# Nanobody recognition of an AraC/XylS-type helix-turn-helix protein

A threonine in a short polar loop marks the site, which also takes in helices bearing glutamates and hydrophobic side chains. The target is an HTH araC/xylS-type domain-containing protein from a Bacteroidota bacterium, and the binder is a nanobody. All structures and effects on binding are computed, not measured.

Target: MKPSKHEHDLVLKAIIEHYTSTQFTAQRLAEIIGITEKRLNDICHTHFGKTPARLIQNYRIQRALEYHAEMGEENFNCILVGFDNHRRYVTALKKYRSTLKQ

Starting nanobody: EVQLVESGGGVVQPGGSLRLSCAASGSVSGIKIEAWYRQAPGKQRELVALINVKDPTISADSVKGRFTISRVNAKDTVYLQMNSLRPEDTALYYCYMLRLVSRRHHDYWGQGTLVTVSS

A model of the two together, with the target as the first chain:
């Protein structure tokens, strides 16, 4: 069994490499790095305190906020960070901000 | 680094067609998103069409059915086929690419090519 630090790094690398795809899910993440969804859940809980799906969503929102700062909010389109539905993006953004008490 | 050069803009009558090209040079490995934006006089820049490697291509509602983004075999050149052009399509058209290398994001913009639709 590989060290947990190695699996932690594989999860982060896969999210960074694939988050822009609207079809990138927690299931797809597990497939890409070659582990079970159960193992992925364990890794994400242990090292990040979050589900894989929330980890992906949070990364997408973090990138969206960087886009807002760089190009302005009106020039941003949520497809750039892997959301294919604007309503879903707005909901995720609001949820992310509420957890940070901004 | 990556440099983007757009070409194919010009003056065309309503109902006409144009094909824009975006040639990428330099270190083109790691391109994840390729897109066309446009900016009309007095308006904000807006996304027109986008390719994400693993997704169906996306077009803005205002150009859906009329504009098609595509890439030829190499990742070095992206095209925007514009059909049934209207005066409101008059804008400066920009090529955009997102590159990911060593976990870092690099955004690249071209200088733009002008499309004028007028009778």
């Amino acid at each position: 069994m590989k060290p947990s630090k190695h699996e932690h790094d594989l999860v982060l690398k896969a999210i960074i490499e694939h988050y822009t795809s609207t079809q990138f899910t927690a299931q797809r993440l597990a497939e890409i790095i070659g582990i079970t969804e159960k193992r992925l859940n364990d890794i994400c809980h242990t090292h990040f305190g979050k589900t894989p799906a929330r980890l992906i969503q949070n990364y997408r929102i973090q990138r969206a906020l960087e886009y807002h700062a760089e190009m302005g909010e009106e020039n941003f389109n949520c497809i750039l960070v892997g959301f294919d539905n604007h309503r879903r993006y707005v909901t995720a953004l609001k949820k992310y901000r509420s957890t940070l008490k901004q | 680094e990556v440099q983007l050069v757009e070409s194919g803009g010009g003056v065309v009558q309503p109902g006409g067609s144009l094909r824009l090209s975006c040639a990428a040079s330099g270190s083109v490995s790691g391109i994840k998103i390729e897109a066309w934006y446009r900016q009309a006089p007095g308006k904000q820049r807006e996304l027109v069409a986008l390719i994400n490697v693993k997704d169906p291509t996306i077009s803005a509602d205002s150009v859906k059915g009329r504009f098609t983004i595509s890439r030829v075999n190499a990742k070095d050149t992206v095209y925007l086929q514009m059909n049934s052009l209207r005066p409101e399509d008059t804008a400066l058209y920009y090529c955009y690419m997102l590159r990911l290398v060593s976990r870092r994001h690099h955004d690249y913009w071209g200088q733009g090519t002008l499309v004028t639709v007028s009778s």

Numbering is sequential along each chain, not by antibody convention. The binder's CDR2 meets that threonine, target Thr20, while CDR3 lies against the helices. Each variant is built on, and compared with, the best design so far, called the template.

## p.Asp55His/p.Tyr96Phe

The predicted binding call for p.Asp55His/p.Tyr96Phe is a loss. In the template, binder Asp55 hydrogen-bonds to target Ser21 and Thr22, and binder Tyr96 to target Tyr67. The variant gives up both carboxylate and hydroxyl and cannot be placed reliably. Either change could be responsible.

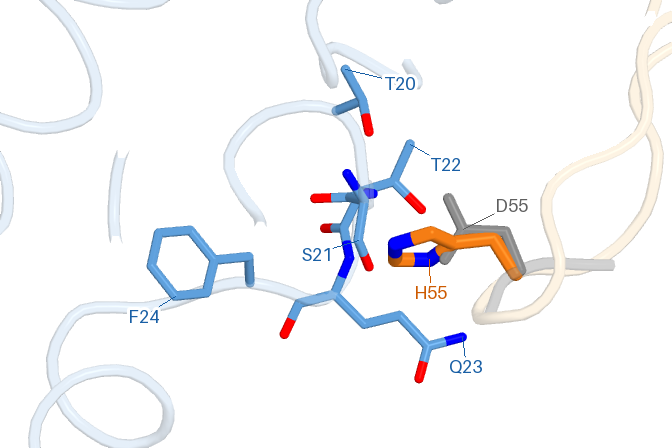
p.Asp55His overlaid on the template's pose, with the old side chain gray, the new one orange and target Thr20 to Phe24 blue. Only one of the repeated predictions is pictured each time, with dashes for its possible hydrogen bonds; only those that persist from model to model count as bonds in the text.

## p.Asp55Gly/p.Arg103Gly

The p.Asp55Gly/p.Arg103Gly variant shows poorer predicted binding. Glycine removes the side chains with which CDR2 grips target Ser21 and Thr22 and CDR3 rests against target Lys13 and Ile16. It may also loosen both loops, but no dependable pose emerges to separate these effects.

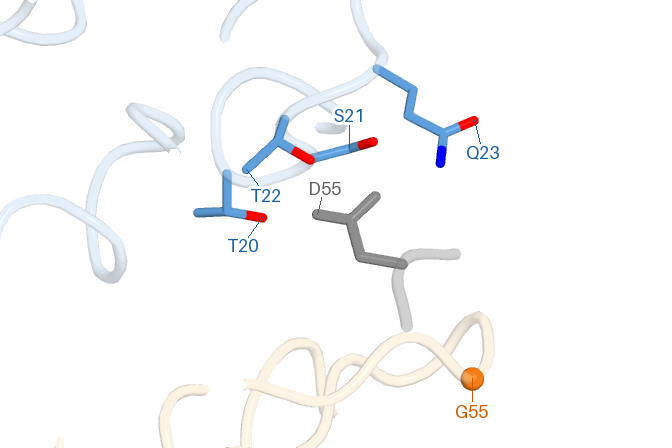
p.Asp55Gly overlaid on the template's pose, beside target Thr20 to Gln23.

## p.Asp107His

Assuming the binder acquires p.Asp107His, the complex is expected to be far more stable. Asp107 in CDR3 holds a negative charge close to target Glu70. Histidine instead hydrogen-bonds to that glutamate and packs against it, as well as target Tyr67 and Met71. Replacing repulsion with attraction plausibly outweighs the hydrogen bonds lost elsewhere, including that from binder Tyr96 to target Tyr67. This variant becomes the template.

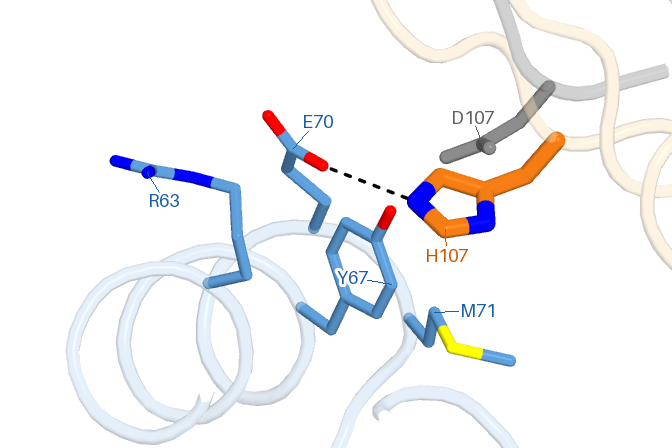
p.Asp107His with target Arg63, Tyr67, Glu70 and Met71.

## p.Ile33Leu/p.Leu98Asn

What p.Ile33Leu/p.Leu98Asn does is reduce predicted binding. In CDR1, Leu33 still meets target Thr20 and Leu80. In CDR3, Asn98 keeps leucine's contact with target Tyr67 and adds a hydrogen bond. However, binder Asn52 loses its bond to the target Thr20 backbone, and packing shifts elsewhere. The new bond may not repay these changes or the cost of burying an amide.

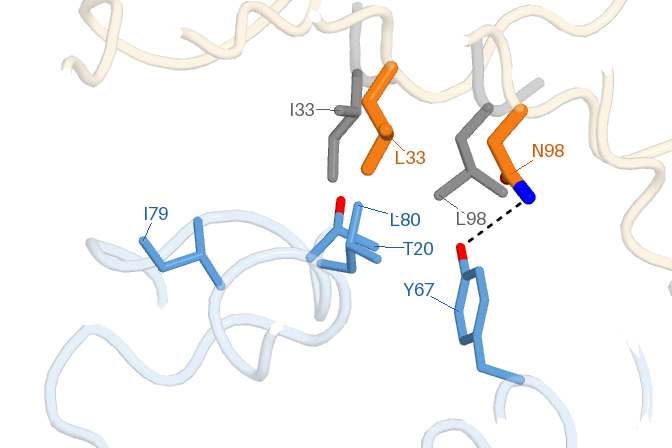
p.Ile33Leu/p.Leu98Asn with target Thr20, Tyr67, Ile79 and Leu80.

## p.Tyr96Val/p.Leu98Arg

Under p.Tyr96Val/p.Leu98Arg, computed affinity goes down sharply. The template's Tyr96 and Leu98 cover target Met71 and Tyr67, respectively. Shortening one side chain and charging the other probably suits this largely nonpolar surface badly, although the variant's placement is uncertain.

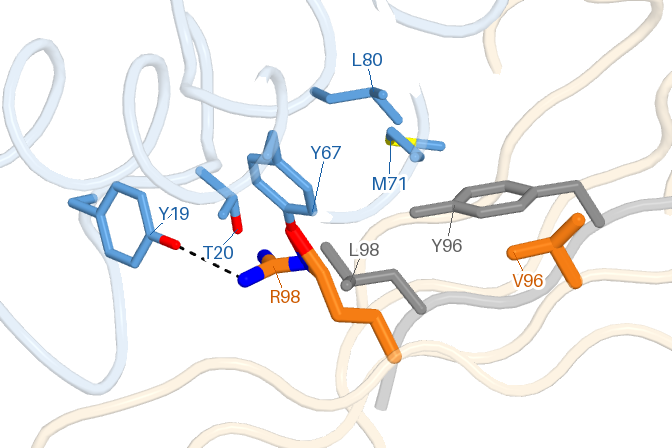
p.Tyr96Val/p.Leu98Arg with target Tyr67, Met71 and Leu80.

## p.Leu50Lys/p.Leu98Tyr

With p.Leu50Lys/p.Leu98Tyr, the nanobody is predicted to be a far poorer binder than the template. Binder Leu50 ordinarily lies against target Ile79, and binder Leu98 against target Tyr67. A buried charge or an oversized ring could each explain the loss, but there is no trustworthy geometry to decide between them.

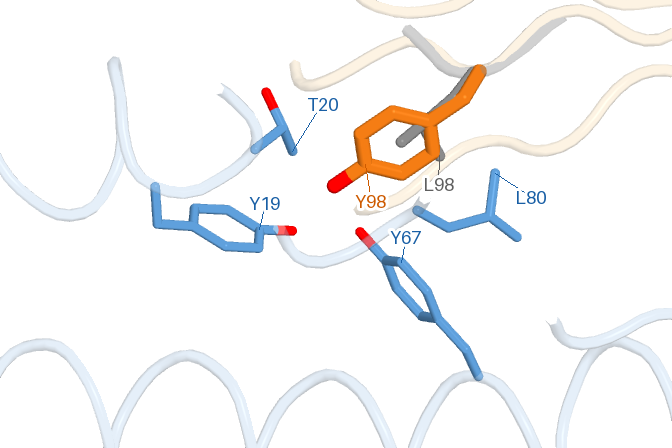
p.Leu98Tyr overlaid on the template's pose, near target Tyr19, Thr20, Tyr67 and Leu80.

## p.Leu98Trp/p.His105Ile

The computed call for p.Leu98Trp/p.His105Ile is a large loss of binding, with no settled pose. His105 in CDR3 hydrogen-bonds to target Tyr19 and packs against both it and target Tyr67. Isoleucine cannot supply that bond, while tryptophan at binder position 98 may crowd the same tyrosines.

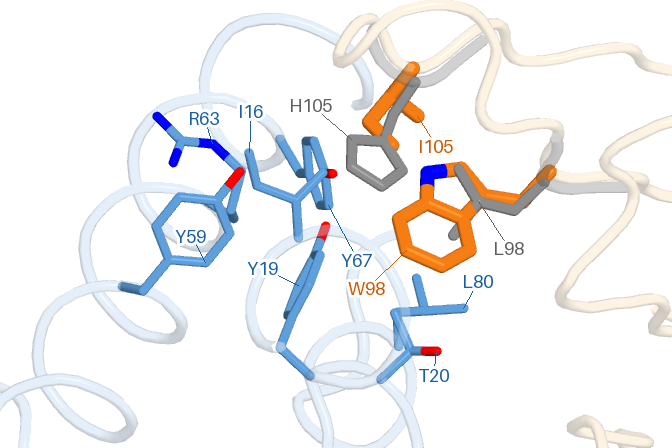
p.Leu98Trp/p.His105Ile with target Tyr19, Arg63 and Tyr67.

## p.Pro56Gln/p.Tyr96Trp

The p.Pro56Gln/p.Tyr96Trp variant shows much poorer modelled binding. Binder Pro56 only grazes target Gln23, but its ring may brace CDR2. Tryptophan needs more room than binder Tyr96 occupies against target Met71. The complex is too uncertain to confirm either explanation.

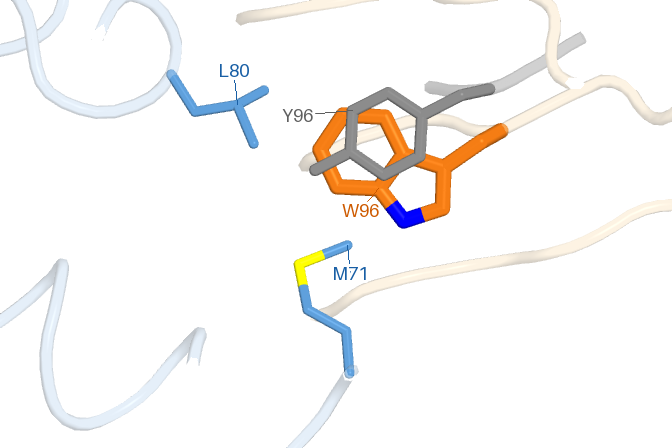
p.Tyr96Trp with target Met71 and Leu80.

## p.Asn52Lys

If the binder acquires p.Asn52Lys, the complex is expected to be far less stable. Asn52 in CDR2 hydrogen-bonds to the backbone of target Thr20. A long, charged lysine is probably a poor substitute for a compact amide so close to the target loop, and the variant finds no convincing orientation.

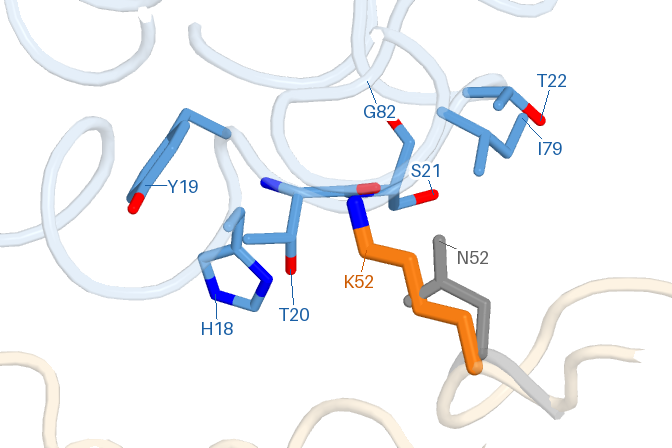
p.Asn52Lys overlaid on the template's pose, near target Thr20, Ser21 and Ile79.

## p.Ile33Met

The effect of p.Ile33Met is to reduce predicted binding. Methionine in CDR1 touches target Thr20 and Leu80 just as isoleucine does, so the contacts do not explain the result. Isoleucine's stiffer, β-branched shape may simply fit better.

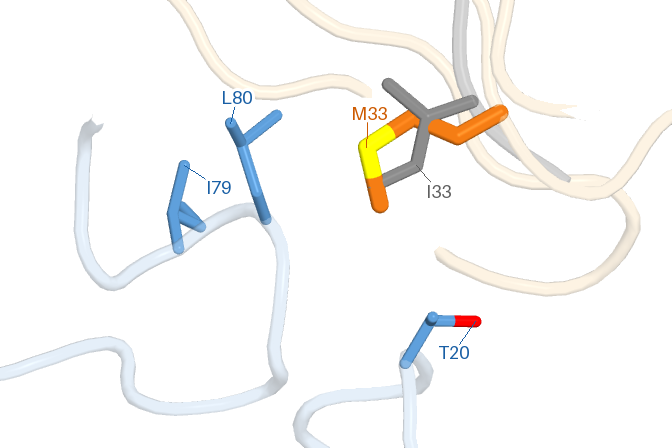
p.Ile33Met with target Thr20, Ile79 and Leu80.

## p.Lys32Glu

Under p.Lys32Glu, predicted affinity goes up. Lys32 in CDR1 forms a salt bridge with target Glu17 and a hydrogen bond to its backbone. Glutamate abandons both and hydrogen-bonds to target Thr20. Exposed salt bridges often contribute little because water competes for the charges, which may make this exchange worthwhile. Glu32 joins His107 in the template.

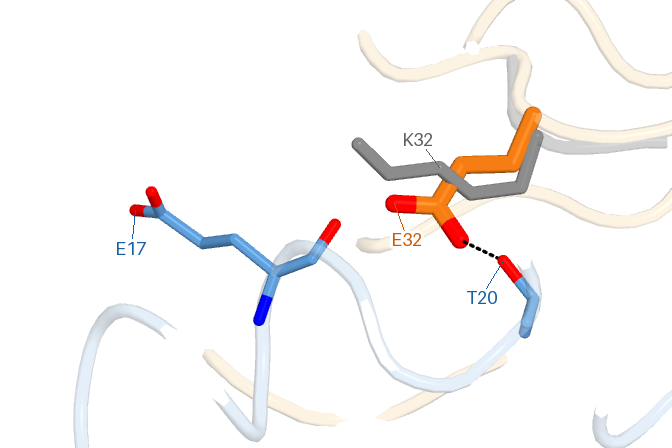
p.Lys32Glu with target Glu17 and Thr20.

## p.Asn52Lys on the Glu32 template

With p.Asn52Lys in this background, the prediction is a far poorer binder than the template. Lysine retains the bond to the target Thr20 backbone and also reaches target Ile79, packing against it and bonding to its backbone. These contacts do not account for the loss, which may reflect the cost of confining and desolvating a flexible, charged side chain.

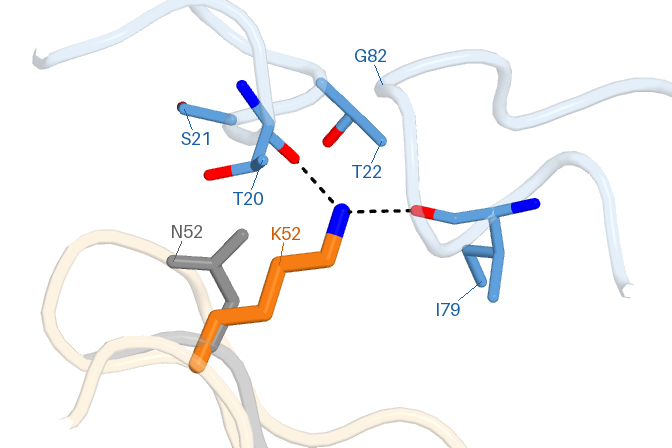
p.Asn52Lys with target Thr20, Ile79 and Gly82.

## p.Tyr96Ile

The modelled binding call for p.Tyr96Ile is a large loss. Binder Tyr96 now spans target Met71 and Leu80, whereas isoleucine scarcely reaches the methionine. Other contacts rearrange, and binder Glu32 loses its bond to target Thr20. Hydrophobicity alone appears insufficient without the reach of the tyrosine ring.

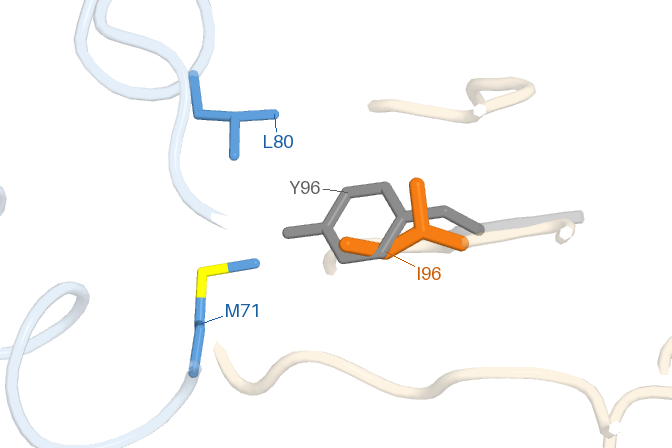
p.Tyr96Ile with target Met71 and Leu80.

## p.Asn52Val

The p.Asn52Val variant shows far poorer predicted binding. Valine is close to asparagine in size, but its side chain cannot hydrogen-bond. It merely brushes target Thr20 and Ser21, and the missing link to the threonine's backbone is a likely cause.

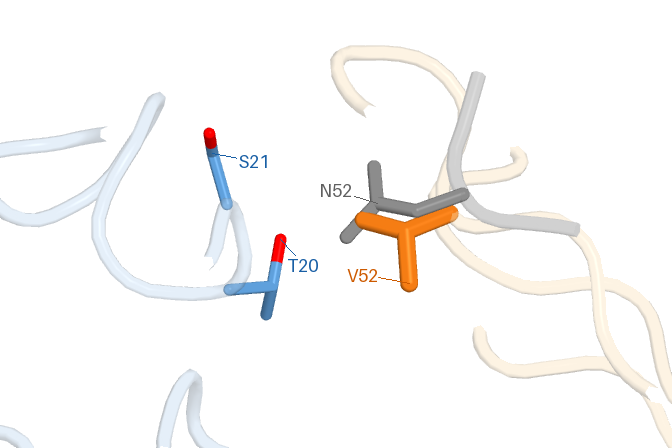
p.Asn52Val with target Thr20 and Ser21.

## p.Lys54Asp/p.Ile58Tyr

Assuming the binder acquires p.Lys54Asp/p.Ile58Tyr, the complex is predicted to be more stable. Both positions lie in CDR2. Residue 54 stays at the fringe, near target His18 and Ser21, while the new tyrosine rests on target Ile79 where isoleucine makes no lasting contact. Binder Asn52 also regains a hydrogen bond to target Thr20, and binder Pro56 settles against target Gln23. The loop seems better seated, though neither substitution can be credited alone. Both enter the template.

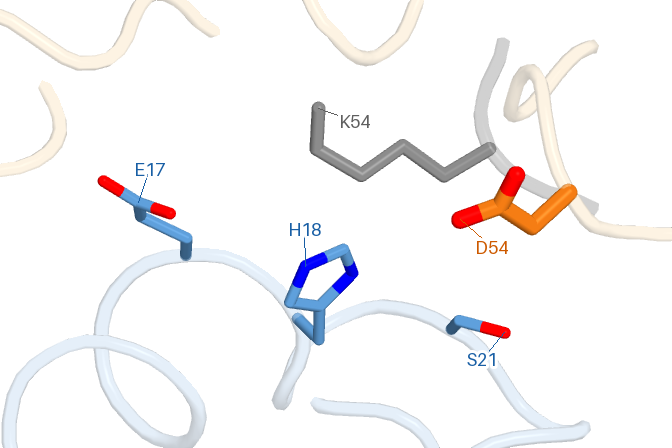
p.Lys54Asp with target Glu17, His18 and Ser21.

## p.Asn52Leu/p.Arg103Leu

What p.Asn52Leu/p.Arg103Leu does is greatly reduce computed binding, leaving the pose unresolved. Leucine cannot reproduce the hydrogen bonds from binder Asn52 to target Thr20. That fits the valine result, but replacing binder Arg103, which leans on target Ile16, may also contribute.

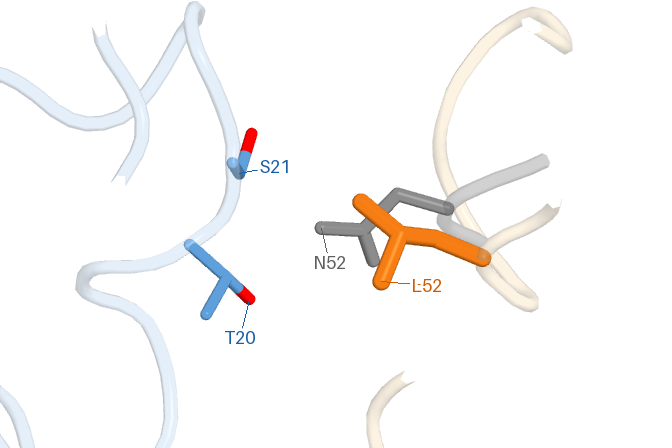
p.Asn52Leu with target Thr20 and Ser21.

## p.Asn52Ser

Under p.Asn52Ser, expected affinity goes down. Serine is polar but apparently too short to bond with target Thr20 as asparagine does, and it keeps no consistent contact. Despite some new contacts elsewhere, binder Tyr96 leaves target Leu80 and binder Arg104 loses its salt bridge to target Glu70.

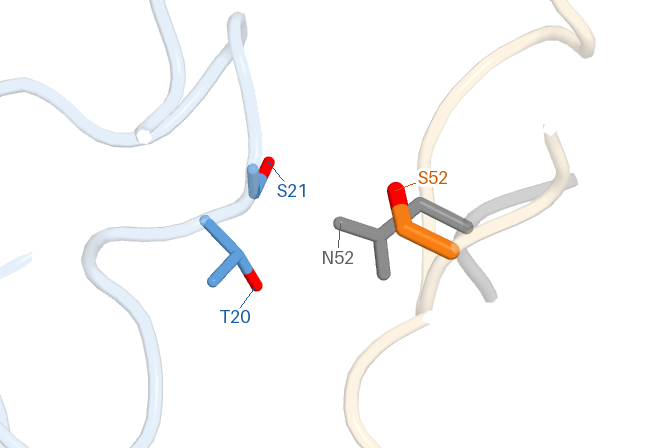
p.Asn52Ser with target Thr20 and Ser21.

## The resulting design and what the predictions favor

The best design carries p.Lys32Glu/p.Lys54Asp/p.Ile58Tyr/p.Asp107His and is predicted to bind far better than the starting nanobody, through a confidently modelled interface.

Final nanobody: EVQLVESGGGVVQPGGSLRLSCAASGSVSGIEIEAWYRQAPGKQRELVALINVDDPTYSADSVKGRFTISRVNAKDTVYLQMNSLRPEDTALYYCYMLRLVSRRHHHYWGQGTLVTVSS

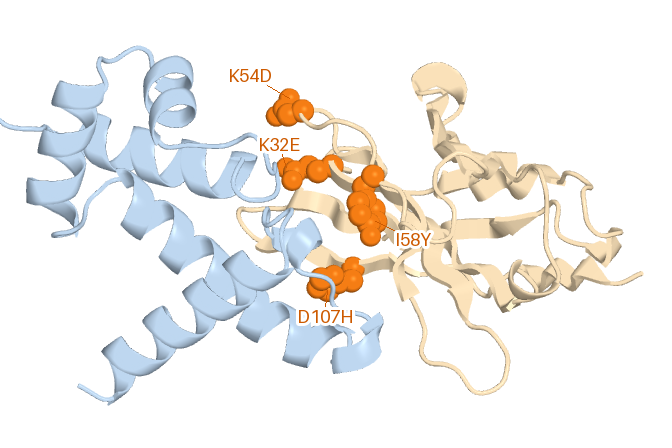
The final complex, with the target pale blue, the binder pale orange and the substituted side chains as orange spheres.

At the target loop from Thr20 to Gln23, the predictions favor compact hydrogen-bonding partners, namely binder Asn52 and Asp55. The evidence is strongest for the asparagine, whose longer, shorter and nonpolar replacements all fare worse. Beside target Glu70, they favor a histidine that can both pack and hydrogen-bond at binder position 107, with binder Arg104 supplying a countercharge. Glutamate is preferred to lysine at binder position 32, although its bond to target Thr20 is not among the final contacts.

The target's helices call for nonpolar and aromatic side chains of matching shape. Binder Ile33 meets target Leu80, binder Tyr96 spans target Met71 and Leu80, and binder Tyr58 covers target Ile79. Binder Leu98 and His105 lie against target Tyr67, with the histidine also bonding to target Tyr19. Support for binder positions 55, 58, 98 and 105 comes only from paired substitutions and is less certain.

The predictions argue against an acid facing target Glu70, against giving up the amide at binder position 52, and against treating hydrophobic side chains as interchangeable at binder positions 33 and 96.